The starting design is a 63-residue minibinder with a long, acidic tail, and the prediction finds no settled way for it to sit on its target, a phosphohistidine phosphatase from the Bacteroidota/Chlorobiota group. All structures and outcomes here are computed, and none has been confirmed by experiment.

The starting binder reads: QEEYRERERAIIRAVYEEYRRRGRPLDPSDALAALRANGIDLDDPPYEGFDLDNLDDDDLPFV

The target reads: MKKLIVLRHSKSSWKDHSLLDYERPLNKRGNTDGKKMSKFIRKFISSVDLLISSSSERTRLTSQYFQNEIEFKNSFFTKKLYHASSKEIIKNLCGIESKVKSVLLVGHNPGITEFINKTSEINIFNLPTTGIVIINYPIKSWSELDIKIGSVELIKFPKEI

Computed backbone of the complex, before any changes:
Amino acid sequence: MKKLIVLRHSKSSWKDHSLLDYERPLNKRGNTDGKKMSKFIRKFISSVDLLISSSSERTRLTSQYFQNEIEFKNSFFTKKLYHASSKEIIKNLCGIESKVKSVLLVGHNPGITEFINKTSEINIFNLPTTGIVIINYPIKSWSELDIKIGSVELIKFPKEI
Amino acid sequence: QEEYRERERAIIRAVYEEYRRRGRPLDPSDALAALRANGIDLDDPPYEGFDLDNLDDDDLPFV
């Protein structure tokens, strides 16, 4: 059994027109939601084996809120997840070592929503910013990820708390 | 009100269509240019207090 916590980055800012998309930070609502959701999820999860995230500023800043509340054995930030498609997300997750049992994935839409719909029993229209879906996959190795459908343990959005 | 929500959806659609057209992320200056190219005039904002940062996340699938 492998557990995947799927998280979309918190709401980003459009105010600084000199920035690249990669560099956009969180806005006020994004910071509020990141703090709120990380404290909420801590009630259910105190430790995760691996954090894997896009390396963009908004995914990094979102990840920091969760790193402040949850213990992570290892963390890995990569540009390969920056605006990654569902296929690229699967490919990156399939490479995770079998000893890793739990993963927090921080990424971007539309790829992250498509990933949830392709690999789990649910079909959602849109994962909102700072939205969380927890999926349990009946697999022994992450290389089996695209073969089996996961069951959804939790769906939670910031507007719900 | 419903009128404001329709204006918000038009703005979001313009940004989203430009993202799809380019096949790559929009920097903030690109997003503003895309809005202007789609006839959305930020000098005459769609409602009082308009702020691009306040748009509903449920309507921005790519950001």

Each design mutates the running best, initially the starting binder, and is compared with it. Mutations always belong to the binder.

Which way does predicted binding move when P61K puts a flexible, positive lysine in place of a tail proline with no assignable contacts? Downward. The binder still has no reliable placement, so contacts cannot explain the drop.

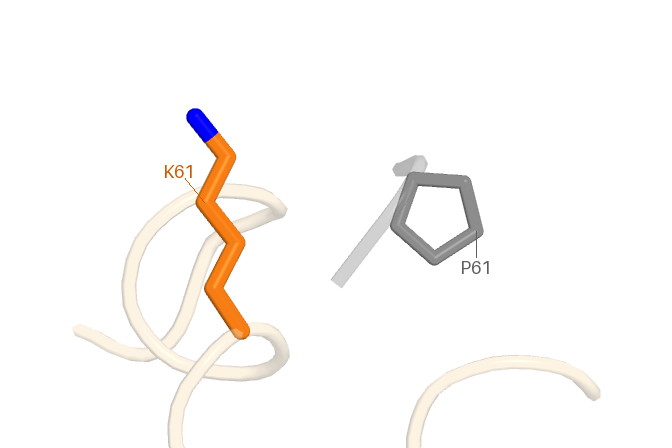
P61K is shown with the old binder overlaid on the new pose, old side chain gray and new orange; target residues, blue in close-ups, are too distant to draw. Dashes in these pictures mark polar contacts in a single prediction; only those that persist from model to model count as bonds in the text.

Does D58L, which trades a tail acid for a hydrophobic leucine, gain or lose modelled affinity? It loses affinity. Neither version settles on the target, so a role for the lost charge is only a guess.

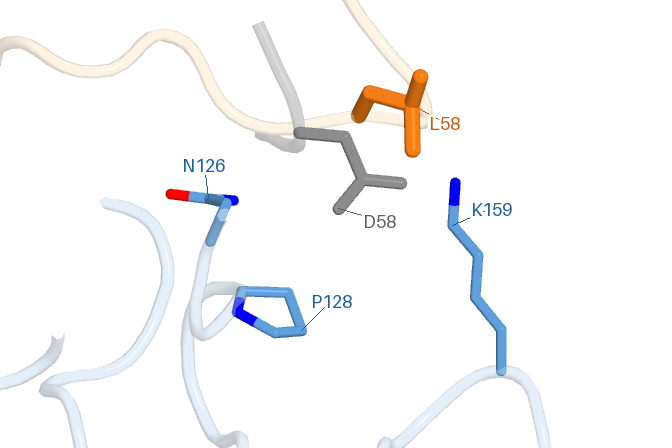
D58L is shown with target N126, P128 and K159.

Would P28K in the second helix, together with the charge-preserving D58E, strengthen, weaken or preserve binding? The pair weakens it, by this prediction. The pose stays uncertain, and neither mutation can be blamed alone.

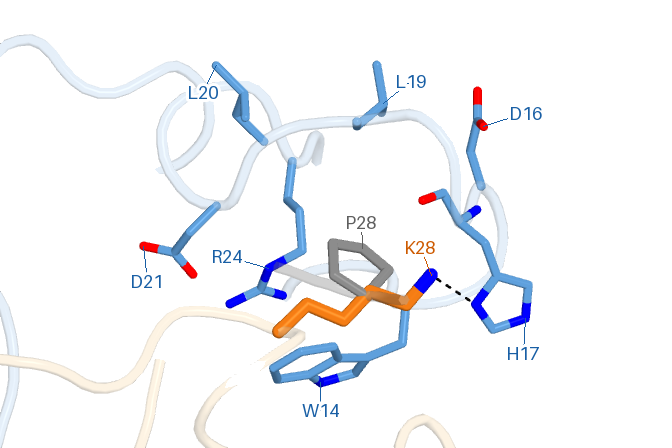
P28K is shown with target residues including W14, H17 and R24.

What direction does binding take when N54E adds an acid to the tail and D58I removes another? Predicted binding deteriorates. Net charge is unchanged, which suggests that it is not the only thing that matters.

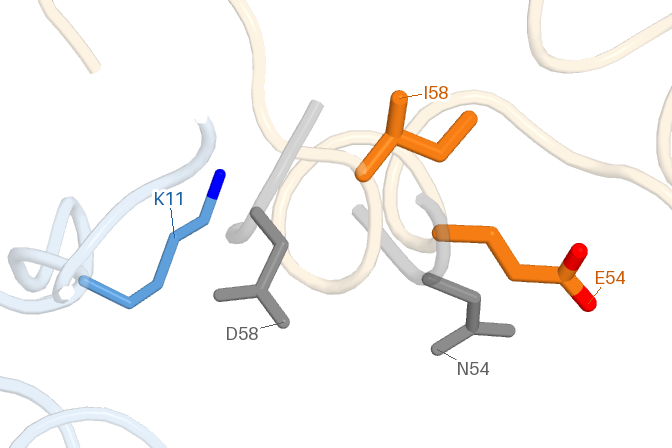
D58I and N54E appear with target K11, the old binder overlaid on the new pose.

Is affinity gained or lost when A31Q places a polar side chain in the second helix and D53R reverses a loop charge? Computed affinity is lost, with no dependable pose to show why.

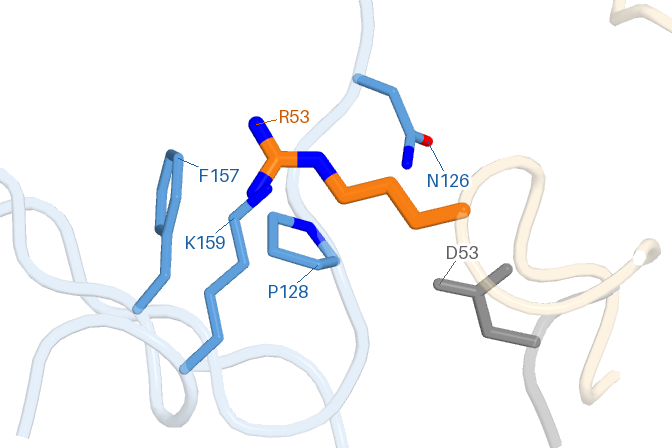
D53R appears with target N126, P128, F157 and K159, the old binder overlaid on the new pose.

What is your estimate for D27Y and L52P, which bring an aromatic ring to one loop and a rigid proline to another? They weaken predicted binding. The placement is again too uncertain to interpret.

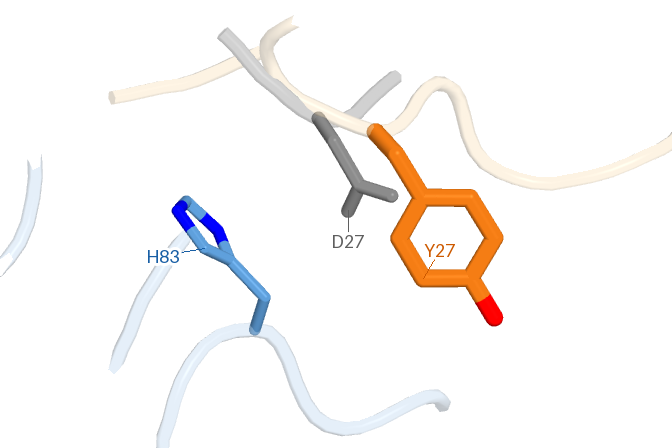
D27Y appears with target H83, the old binder overlaid on the new pose.

Does binding go up or down when L26R puts a charge in place of a leucine just before the second helix? Down, in the model, with no trustworthy contacts to explain it. The starting design remains the running best.

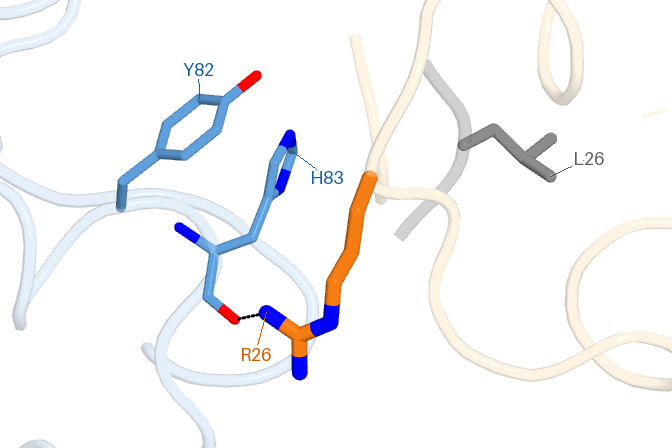
L26R appears with target Y82 and H83, the old binder overlaid on the new pose.

Do D30E and A31V, which enlarge neighboring helix residues with no established partners, gain or lose affinity? They gain a great deal of predicted affinity, and both are carried forward.

The binder now takes a definite pose, with V31 resting against target W14 and E30 making no lasting target contact. Valine's branched, nonpolar side chain plausibly covers the tryptophan ring better than alanine's methyl, although this design does not separate the two mutations.

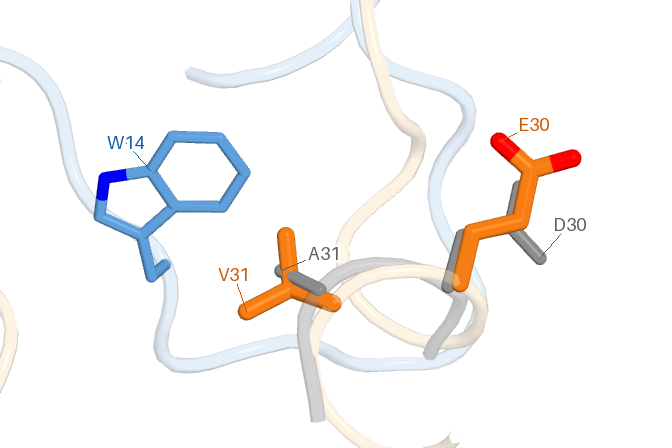
A31V and D30E are shown with target W14.

Would E48D and D59Q, at loop positions that keep no hold on the target, strengthen, weaken or preserve binding? They roughly preserve it, by this prediction, and are not kept. Neither new residue engages the target. Binder D56 loses its salt bridge to target K159, and binder L60 its backbone hydrogen bond to target R8, apparently at little cost.

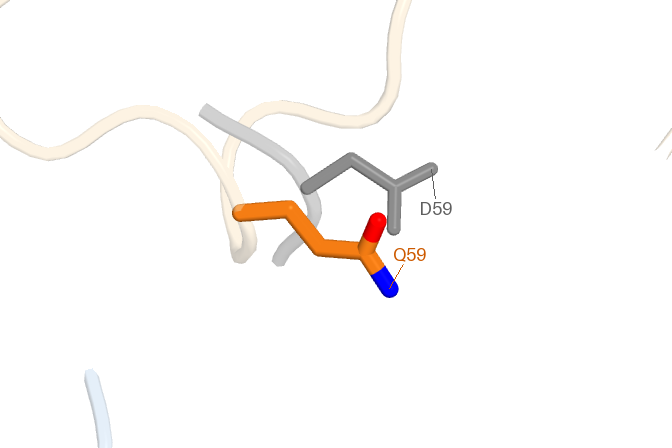
D59Q is shown with no target residue near enough to draw.

Binder L26 grazes target W14 and D21. Binder D53 lies against target S13, K15 and N27, hydrogen bonding to S13, the W14 backbone and, through its own backbone, N27. Which way does binding move with L26R and D53V?

Predicted binding falls sharply, and the pose becomes uncertain. Valine cannot make aspartate's side-chain hydrogen bonds, but L26R was unfavorable alone earlier, so either may contribute.

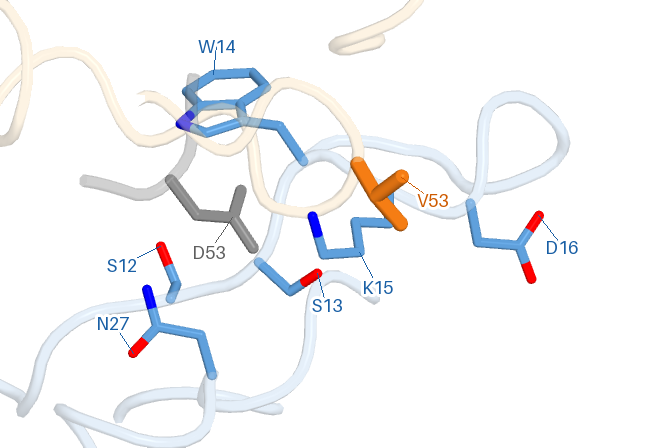
D53V appears with target S12 through D16 and N27, the variant overlaid on the earlier design's pose.

Does L26G alone, removing the side chain that brushes target W14 and D21, gain or lose affinity? It loses heavily in the model, and the binder no longer sits reliably. Such light contacts hardly explain this. Since arginine also fared poorly, leucine may support the binder's own loop shape.

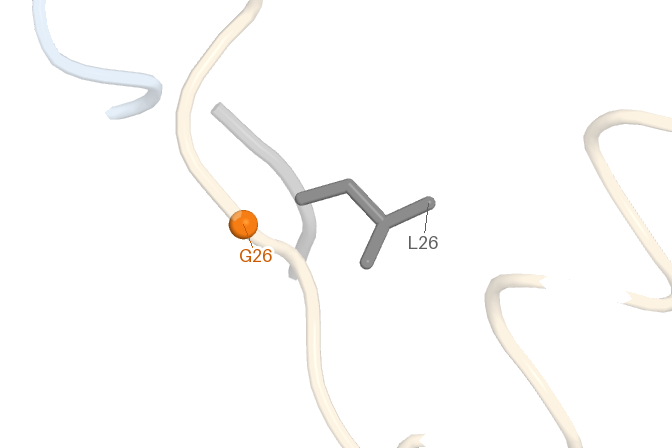
L26G is shown with no target residue within drawing range.

Binder S29 only skims target H17, and binder F62 skims target H83, N109 and P110. What would you expect of S29A with F62K? They greatly weaken computed binding.

A29 still skims H17, while K62 lies against target F125. Binder Y19, P25 and D58 pick up contacts with target P110, Y82 and K159, respectively, but binder L60 and V63 lose backbone hydrogen bonds to target R8 and H9. The tail seems to shift unfavorably, though neither mutation is tested alone.

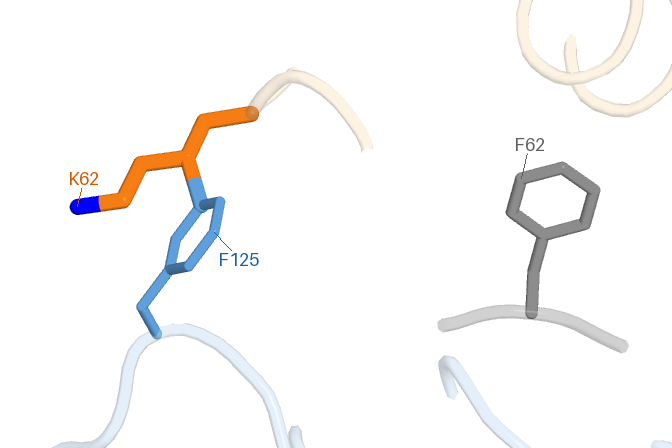
F62K appears with target F125, the old binder overlaid on the new pose.

Binder V31 rests against target W14, so which direction does binding take with the similarly shaped threonine of V31T? Steeply downward, in the prediction, and the definite pose disappears. Only a methyl has become a hydroxyl, which suggests that this spot needs nonpolar surface and supports valine's part in the earlier gain.

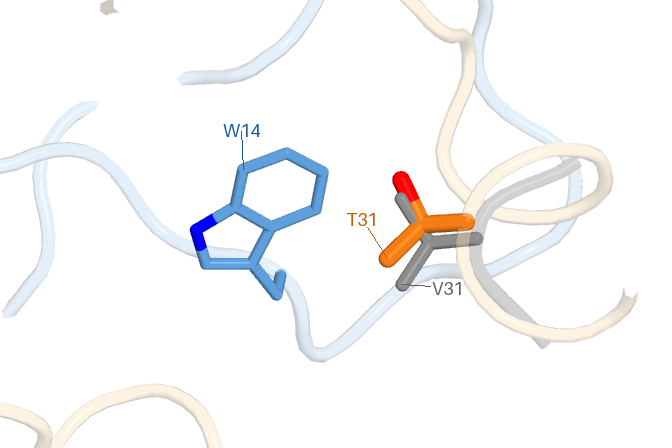
V31T is shown with target W14.

Binder Q1 has no regular partner, and binder L55 hydrogen bonds through its backbone to target K11. Do Q1S and L55F gain or lose affinity? They gain predicted affinity, and both join the running best.

S1 stays free, and F55 keeps the backbone bond. Binder D57 gains a salt bridge to target R29, binder P61 replaces L60 in bonding to target R8, and binder D53 loses its hydrogen bond to target S13. A better seated tail may be responsible, but neither mutation can claim the credit.

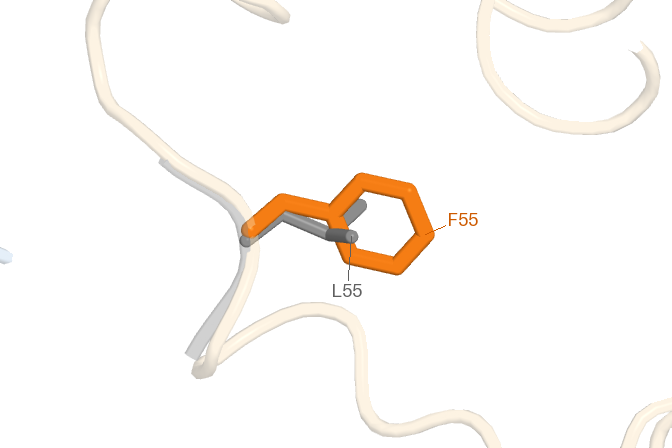
L55F is shown with no target residue close enough to draw.

Would D44K, reversing the charge of a loop residue with no persistent target contact, strengthen, weaken or preserve binding? It strengthens it, by this prediction, and is kept. K44 finds no partner either, so contacts do not explain the gain. It might ease repulsion within the acidic binder.

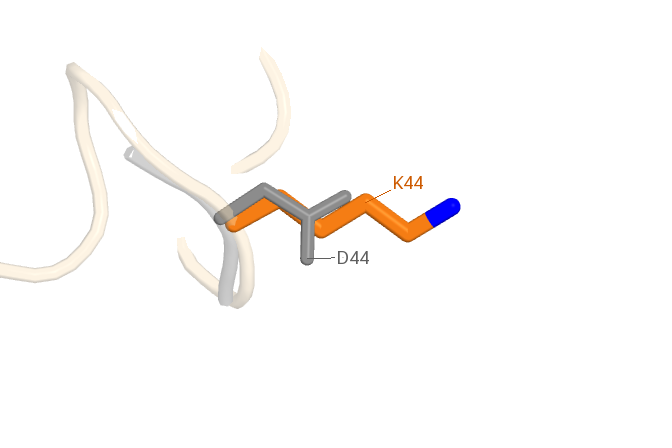
D44K is shown with no target residue in drawing range.

Binder D51 forms a salt bridge with target K15, while binder D53 touches target S13 and K15 and bonds to the W14 backbone. Which way does binding move with D51S and D53E? Downward, in the model.

S51 lets go of the target. E53 adds hydrogen bonds to S13 and the K15 backbone and packs against W14, and binder P25 meets target Y82. The lost salt bridge may outweigh these additions, or the longer glutamate may strain the loop.

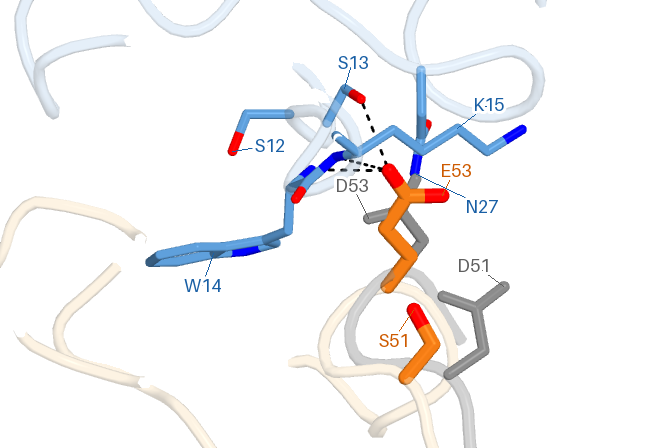
D53E and D51S are shown with target S12 through K15 and N27.

Is affinity gained or lost if D51 stays and D53E is paired with N54H, at a position with no stable target contact? Much predicted affinity is lost.

E53 and P25 make the same new contacts, H54 stays free, and binder P61 loses its backbone bond to target R8. Both designs containing E53 decline, which casts suspicion on its extra length without isolating it. Added contacts need not mean a better fit.

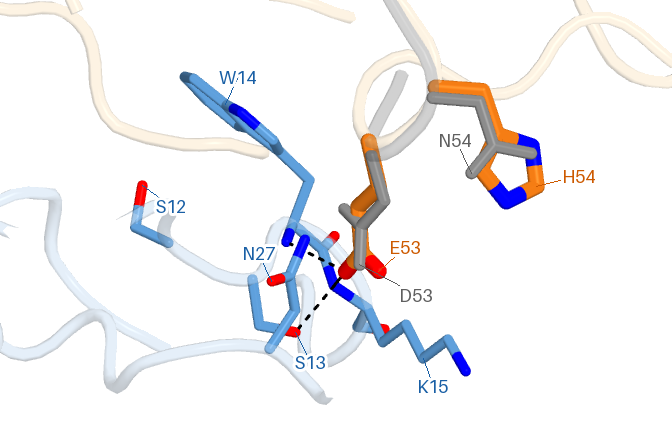
D53E and N54H are shown with target S12 through K15 and N27.

Binder L32 leans on target H17, so what is your estimate for L32M? Predicted binding is about preserved, and leucine stays. Methionine leans on the same histidine, which suggests that either nonpolar side chain can cover it.

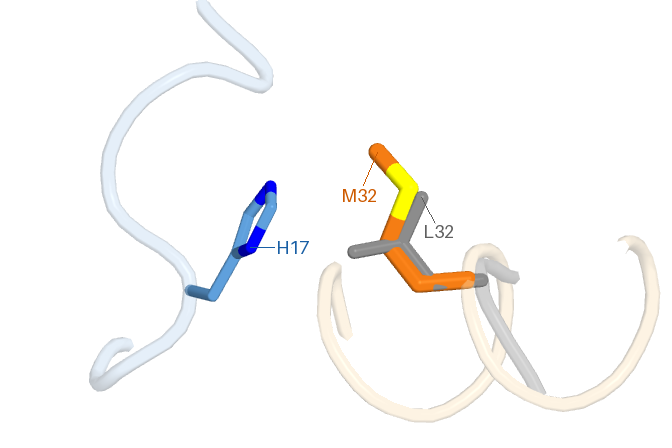
L32M is shown with target H17.

The best design overall carries Q1S, D30E, A31V, D44K and L55F, and is predicted to bind far better than the start, in a well-defined pose.

Its sequence reads: SEEYRERERAIIRAVYEEYRRRGRPLDPSEVLAALRANGIDLDKPPYEGFDLDNFDDDDLPFV

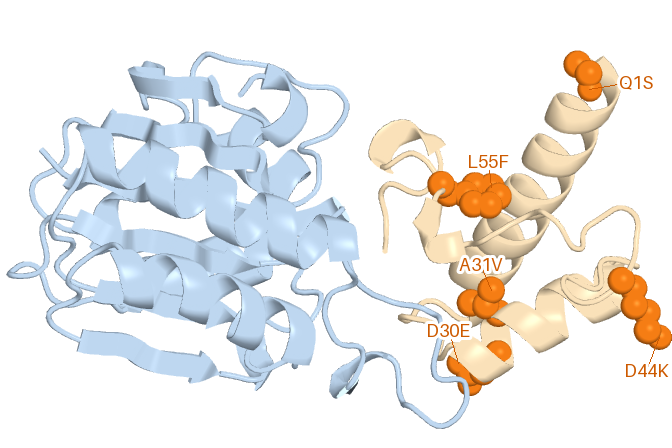
The whole final complex shows the target in pale blue and the binder in pale orange, with side chains that differ from the start as orange spheres.

For this target, the predictions favor nonpolar side chains around its W14 and H17. Binder V31, L52 and V63 meet W14, L32 meets H17, and P28 meets both. Position 31 prefers valine to threonine, while position 32 accepts leucine or methionine. Nearby, binder P25 lies against target D21 and H83, and binder D27 bonds to the D21 backbone.

They also favor well-placed acids along the tail. Binder D51, D56 and D57 pair with target K15, K159 and K11, respectively, while binder D53, D57 and D58 hydrogen bond to the target's W14 backbone, T129 and N126. The tail's end holds target R8 through the backbone of P61 and V63.

The predictions argue against a polar residue at binder position 31, glycine or arginine at 26, leucine at 58 and lysine at 61. On the less certain evidence of paired mutations, they also favor leaving D51, D53 and F62 as they are.